Researcher: How does a binder grip a mostly helical surface where leucines lie among polar groups and negatively charged glutamates? That is the problem on this bacterial DUF4258 domain-containing protein.

The target sequence: MKAPKLGRQELLNRVSLALTTGEYRILPHARQRCSERDVSLPDIEVVLEQGHHVPRRDRYDERLFNWSYCFEGQSVDGMPLRVIVAFEGWMLVVTVVRLGGGLEG

The starting nanobody, numbered sequentially rather than by an antibody scheme: QVQLQESGGGSVQAGGSLKLSCAASGRTSSLFSMGWFRQAPGQDREFVATILSSGRANYADSVKGRFTISRDNAKNTGYLQMNSLKPEDTAVYYCAARLLGSSITGPRGLYWGQGTQVTVSS

In silico complex, binder last:
Amino acid sequence: MKAPKLGRQELLNRVSLALTTGEYRILPHARQRCSERDVSLPDIEVVLEQGHHVPRRDRYDERLFNWSYCFEGQSVDGMPLRVIVAFEGWMLVVTVVRLGGGLEG
Amino acid sequence: QVQLQESGGGSVQAGGSLKLSCAASGRTSSLFSMGWFRQAPGQDREFVATILSSGRANYADSVKGRFTISRDNAKNTGYLQMNSLKPEDTAVYYCAARLLGSSITGPRGLYWGQGTQVTVSS
């Protein structure tokens, strides 16, 4: 049986708590993406704090045996990012996507 | 380094109110989260409330509707207004804070105050 999808309020609460306590991890794929695109921990945290949940991009992740949740917002320097998170006790950052072409090049 | 100093603790009767303050000093330019945790004798430290730099607040179910967290970013100070206090709220209350982008994960990455006692008698 699939784990149930979190409701919006519970999702936002869990994300906020993870940001407060630092109880999150960057999974290897997301770490690689961050290195490739010069995305820092402050960028991820700002997107999760100040961005918005994109419910249509939430999906069940068979590798995690749980739902992943999509957030989009701007990095510290204003570039649009997508941050995908899931939960396994702690919050997991599953992947990071740099959206659009950079206006700065 | 960041130092946190709590104030406002004390004794009240059930149904009473207290307001806790937590003043942050030191390297506060990237102060991201502030929050309150509490610990009763013989119990694990438990989450009470948190507030991010944006003003987003989150509460433990046991205090929702009775406690209100706020912060003044200009003063680097967080507040916890505690109303309708119950004897089970008796604990040492700790302020905690986290900087934006801290690489130390979990509770070890938090700065902690020394704690302030709150005692609620029936």
């Amino acid at each position: 049986m699939k784990a149930p999808k979190l409701g919006r309020q519970e999702l936002l609460n869990r994300v906020s708590l993870a940001l407060t306590t630092g109880e999150y991890r960057i999974l290897p794929h997301a770490r690689q993406r961050c290195s490739e695109r010069d995305v820092s921990l402050p960028d991820i945290e700002v997107v999760l704090e100040q961005g918005h949940h994109v419910p249509r991009r939430d999906r069940y992740d068979e590798r995690l045996f749980n739902w992943s949740y999509c957030f989009e917002g701007q990095s510290v320097d204003g570039m649009p990012l997508r941050v995908i998170v899931a939960f396994e006790g702690w919050m997991l950052v599953v992947t990071v996507v740099r959206l659009g072409g950079g206006l700065e090049g | 380094q960041v130092q946190l100093q709590e104030s406002g603790g004390g004794s009240v009767q059930a149904g009473g109110s207290l307001k806790l303050s937590c003043a942050a000093s030191g390297r506060t330019s990237s102060l991201f989260s502030m929050g309150w945790f509490r610990q009763a004798p013989g119990q694990d430290r438990e989450f009470v409330a948190t507030i991010l730099s944006s003003g987003r607040a989150n509460y433990a179910d046991s205090v929702k509707g009775r406690f209100t967290i706020s912060r003044d970013n200009a003063k680097n100070t967080g507040y916890l207004q505690m109303n309708s206090l119950k004897p089970e709220d008796t604990a040492v209350y700790y302020c905690a804070a986290r900087l934006l982008g801290s690489s130390i994960t979990g509770p070890r990455g938090l700065y902690w105050g020394q704690g302030t006692q709150v005692t609620v008698s029936s």

Modeller: Every structure and every shift in binding here is computed, with nothing measured. Each mutant is built on and compared with the best design so far, which is the template.

Researcher: What happens with the binder swaps R56Y/P107R, in CDR2 and CDR3?

Modeller: The mutant ranks better and becomes the template. Arg56 hydrogen-bonds to the backbone of target Glu49, whereas Tyr56 bonds to target Gln9 and Asn13 and rests against Leu12 and Ser16. Pro107 only grazes the target, but Arg107 makes a salt bridge with its Glu23 and a backbone hydrogen bond with Thr21. Either swap could account for the gain.

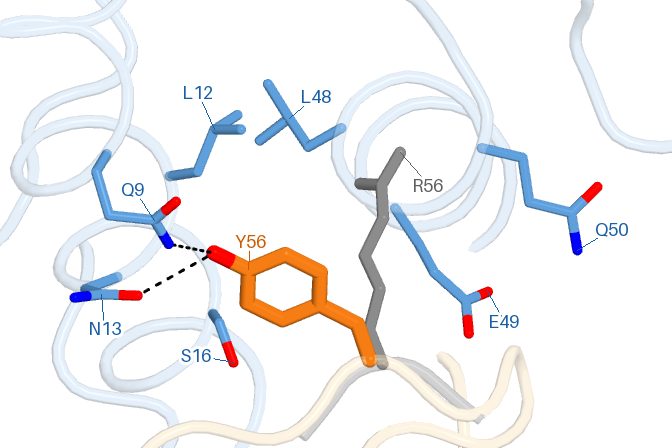
R56Y near target Gln9, Leu12, Asn13, Ser16 and Glu49, with the old side chain gray, the new one orange and target residues blue. Only one of the repeated predictions is pictured each time, with dashes for its possible hydrogen bonds; the discussion ignores those that don't recur across predictions.

Researcher: And S54A/G106A, in the same loops?

Modeller: It ranks far worse. Ala54 keeps a backbone hydrogen bond to target Glu49 but lacks serine's side-chain bond. Ala106 loses glycine's backbone bond to target Gly22, and binder Tyr56 and Arg107 also give up contacts. The pair doesn't show which swap costs more.

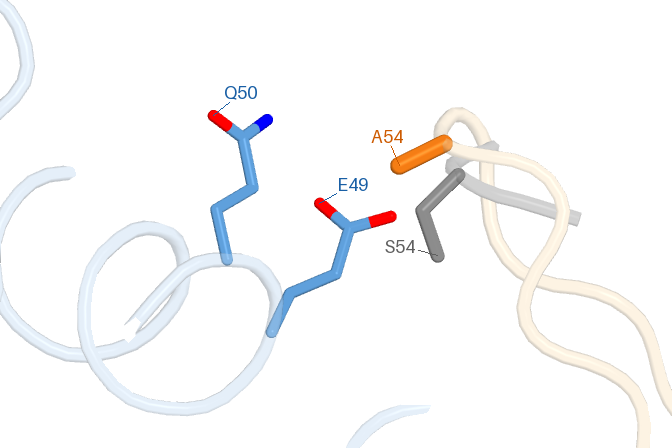
S54A beside target Glu49 and Gln50.

Researcher: What about G106Q alone?

Modeller: That ranks far worse too. The bond to target Gly22 disappears, Gln106 finds no lasting partner, and binder Thr105 leaves target Trp90. Glycine, having no side chain, probably allows a close approach or backbone shape that alanine and glutamine don't.

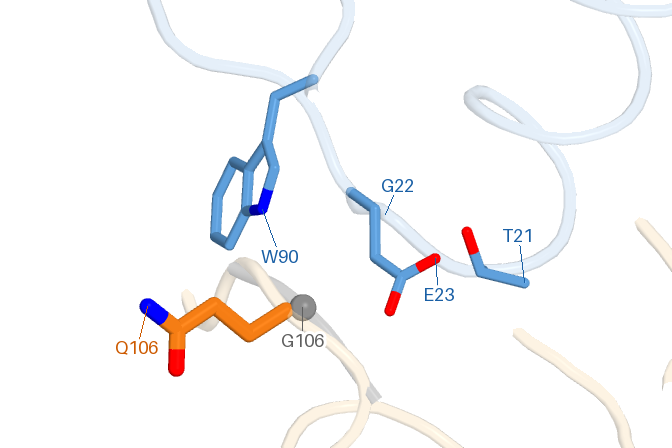
G106Q with target Thr21, Gly22, Glu23 and Trp90.

Researcher: How does N58D/L100Y fare, in CDR2 and CDR3?

Modeller: Far worse, and it has no reliable pose from which to read new contacts. In the template, Asn58 hydrogen-bonds to the backbone of target Asn13, and Leu100 lies on target Pro42 and Val46. Aspartate lacks asparagine's donor group, and tyrosine may be too large for that nonpolar patch.

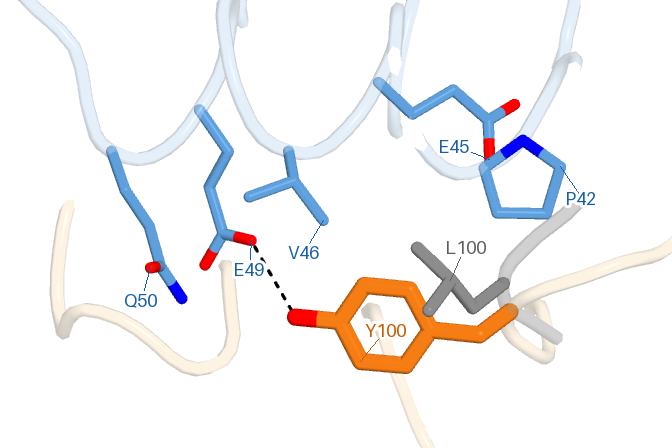
L100Y near target Pro42, Glu45 and Val46.

Researcher: What does Y56M/L100Q do?

Modeller: It ranks worse. Met56 lacks tyrosine's hydrogen bonds and merely brushes target Ser16 and Glu49. Gln100 keeps target Pro42 but loses Val46. Binder Leu52 also leaves target Ser16, and new contacts from binder Thr50 and Arg98 apparently don't compensate.

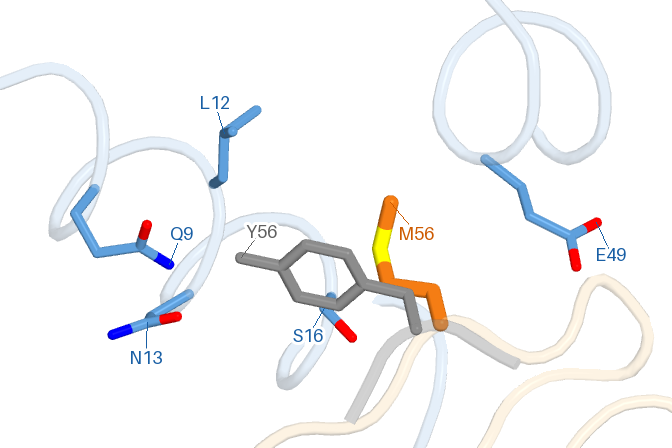
Y56M with target Gln9, Leu12, Asn13 and Ser16.

Researcher: And L110M, toward the end of CDR3?

Modeller: This one ranks better and is the new template. Leu110 contacts target Thr21, while Met110 spans Thr20 and Thr21, and binder Arg107 now settles against Thr21 as well. Methionine's longer, flexible chain probably follows the threonines' methyl groups more closely.

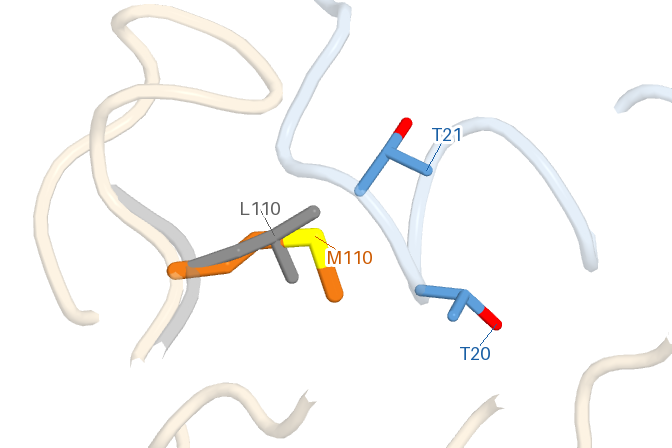
L110M beside target Thr20 and Thr21.

Researcher: What about S54K/S102T, in CDR2 and CDR3?

Modeller: It ranks about the same, so the template stays. Lys54 loses the side-chain hydrogen bond to target Glu49, keeps the backbone bond and adds contact with Gln50. Thr102, like serine, only skims target Leu41. Ser54's hydroxyl therefore looks replaceable, at least by lysine.

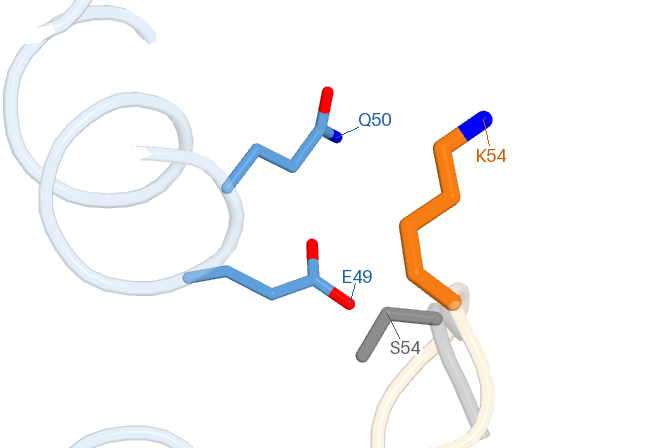
S54K next to target Glu49 and Gln50.

Researcher: And S54E?

Modeller: Glutamate ranks far worse, and the mutant cannot be placed with confidence. Serine hydrogen-bonds to target Glu49, so a carboxylate here would sit beside another negative charge. Repulsion is the likely cause, which fits lysine being tolerated.

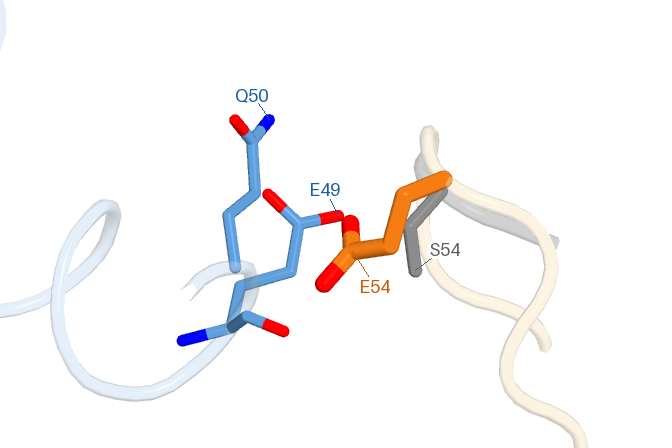
S54E laid onto the template's pose, near target Glu49 and Gln50.

Researcher: How about S33G/I104R, in CDR1 and CDR3?

Modeller: The pair ranks better, and both swaps enter the template. Ser33 touches target Thr20 and hydrogen-bonds to its backbone, while Gly33 hardly reaches it, and binder Arg98 gains contact with that threonine. Neither Ile104 nor Arg104 holds the target steadily. The contacts don't clearly explain the gain, and neither swap can take the credit.

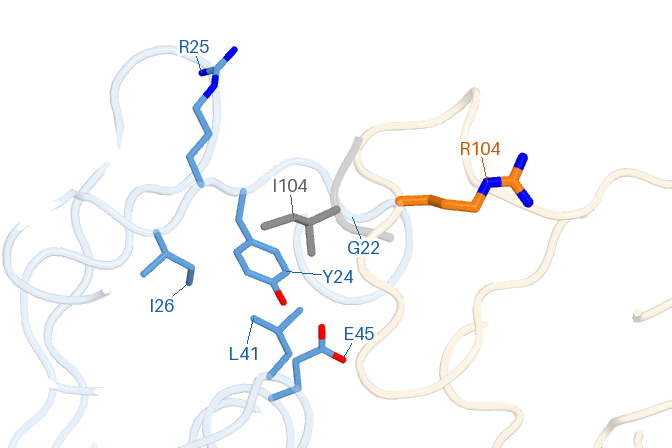
I104R with target Tyr24, Arg25, Ile26, Leu41 and Glu45.

Researcher: What comes of L100D/T105Q, both in CDR3?

Modeller: A far worse rank. Leucine's nonpolar contact with target Pro42 and Val46 gives way to a negative charge near Glu45. Gln105 only grazes target Trp90, which Thr105 rests against. Repulsion and lost packing may both contribute.

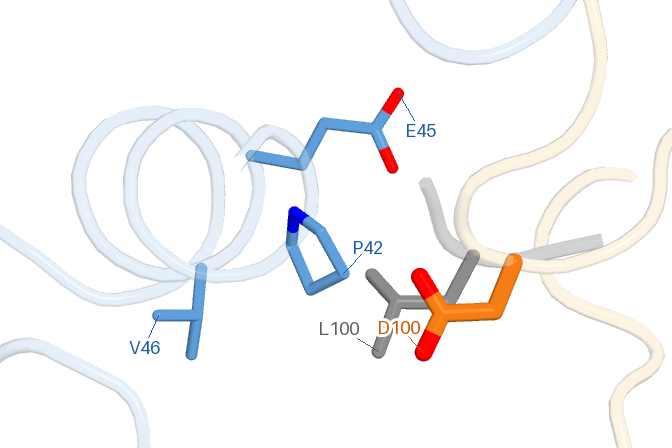
L100D near target Pro42, Glu45 and Val46.

Researcher: And L100F/S102R, in that same loop?

Modeller: That ranks worse. Phe100 keeps target Pro42 but trades Val46 for Glu45, and Arg102 stays as peripheral as serine. Binder Ser53 also loses its backbone hydrogen bond to target Glu49. Shape may matter at position 100 as well as hydrophobicity, though the second swap clouds that reading.

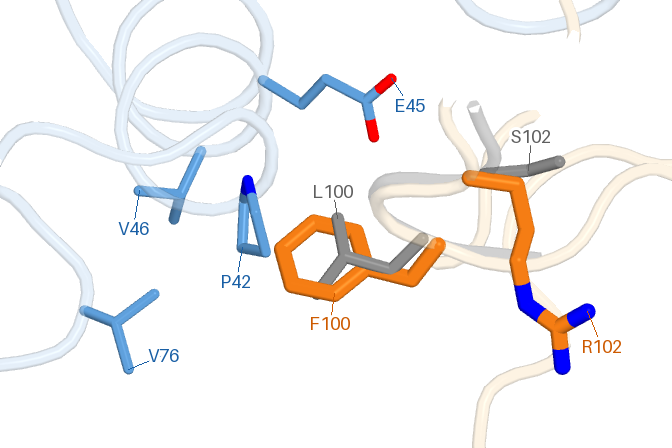
L100F/S102R with target Pro42, Glu45, Val46 and Val76.

Researcher: What does L52W do in CDR2?

Modeller: It ranks far worse and yields no trustworthy pose. Leu52 nestles among target Ser16, Leu19, Thr20 and Glu49, in the middle of the site. Tryptophan probably doesn't fit that space.

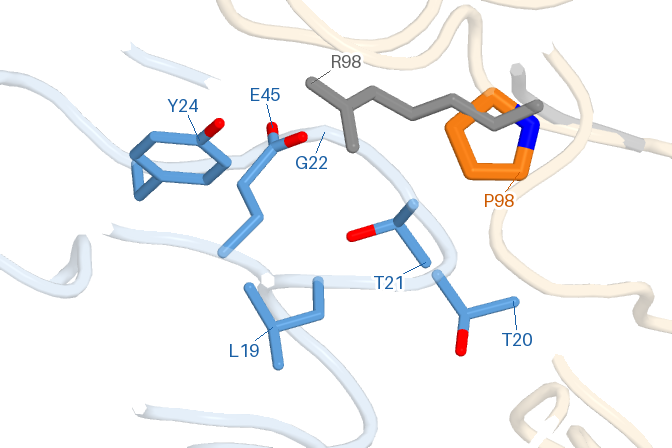
R98P near target Leu19, Thr20, Thr21, Gly22 and Glu45.



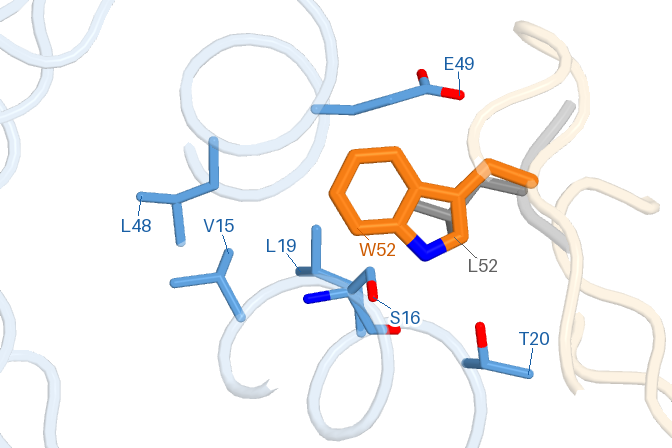
L52W laid onto the template's pose, with target Ser16, Leu19, Thr20 and Glu49.

Researcher: And S53N/N58G, both in CDR2?

Modeller: This mutant ranks worse. Ser53 hydrogen-bonds to target Glu49 through backbone and side chain, but Asn53 scarcely meets it. Gly58 loses the bond to target Asn13, as does binder Tyr56. Binder Thr50 and Tyr56 find other contacts along the helix, apparently not enough.

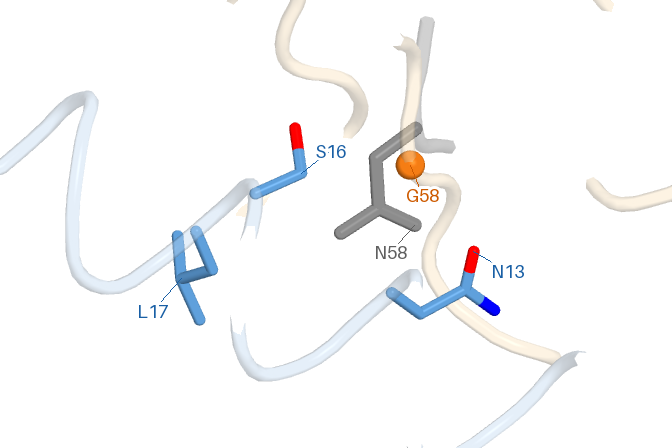
N58G beside target Asn13, Ser16 and Leu17.

Researcher: How does F32T fare, in CDR1?

Modeller: Worse than the template. The Phe32 ring covers target Leu19, Glu45 and Glu49, which threonine only just reaches. Binder Leu100 gains contact with Glu45, but the smaller side chain probably leaves a gap.

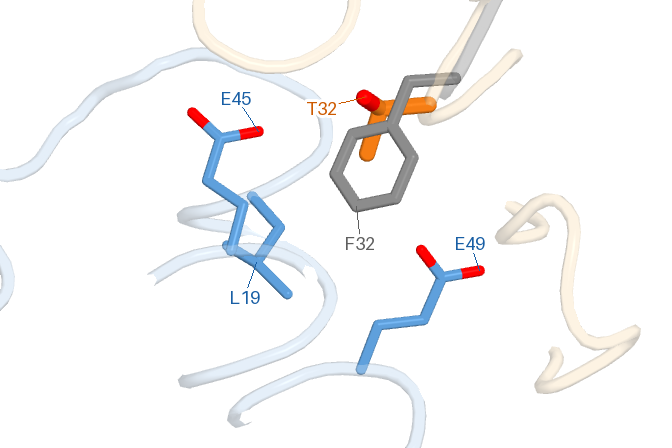
F32T with target Leu19, Glu45 and Glu49.

Researcher: What about Y56F/R98P, which precedes L52W in the series, and Y56Q/R98F, each changing CDR2 and CDR3?

Modeller: Both rank far worse against the same template, and neither has a dependable pose. Arg98 makes a salt bridge with target Glu45, hydrogen-bonds to the Leu19 backbone and lies along Thr20 to Gly22. Neither proline nor phenylalanine supplies that charge or those donors. Phe56 also lacks tyrosine's hydroxyl, and Gln56 its ring, so the losses can't be assigned to one position.

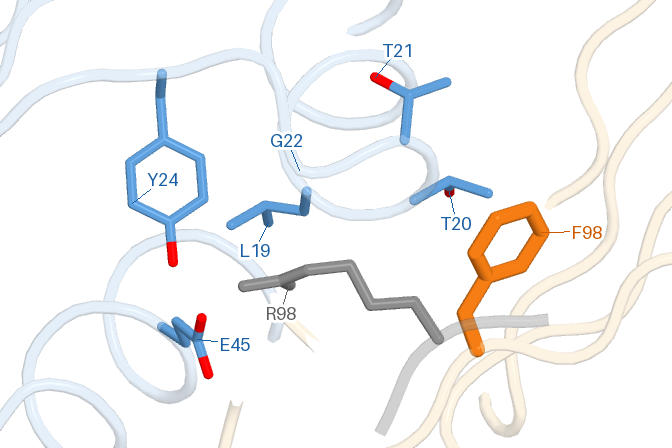
R98F near target Leu19, Thr20, Thr21, Gly22 and Glu45.

Researcher: Which design is best overall?

Modeller: The template carrying S33G/R56Y/I104R/P107R/L110M. It ranks far better than the start, and its interface is predicted with confidence.

Its sequence: QVQLQESGGGSVQAGGSLKLSCAASGRTSSLFGMGWFRQAPGQDREFVATILSSGYANYADSVKGRFTISRDNAKNTGYLQMNSLKPEDTAVYYCAARLLGSSRTGRRGMYWGQGTQVTVSS

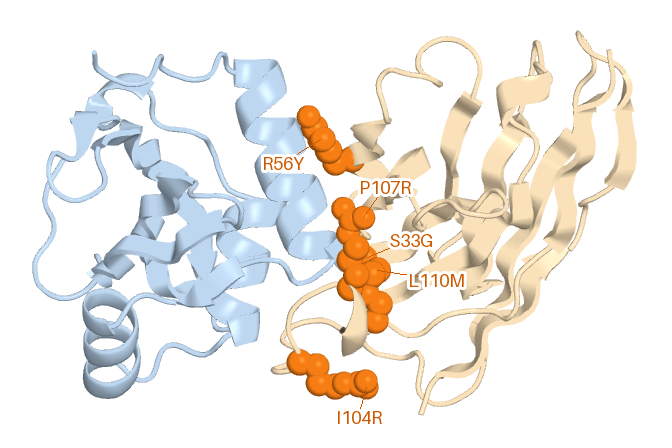
The whole final complex, with the target pale blue, the binder pale orange and side chains that differ from the start as orange spheres.

Researcher: So what does this target want from a binder?

Modeller: The predictions favor donors and positive charges facing its glutamates: binder Ser53 and Ser54 at Glu49, Arg98 at Glu45, and Arg107 at Glu23. They favor Tyr56 and Asn58 for hydrogen bonding around target Asn13. Between these, they favor well-fitted nonpolar side chains: Phe32 and Leu52 around target Leu19, Leu100 on Pro42 and Val46, and Met110 across Thr20 and Thr21. Glycine is preferred at binder position 106, where backbone meets backbone.

They disfavor acidic residues at binder positions 54 and 100, tryptophan's bulk at 52, a small side chain at 32, and any side chain tried at 106. Single swaps support the lessons at 32, 52, 54, 106 and 110, while the rest come from paired swaps and are less certain.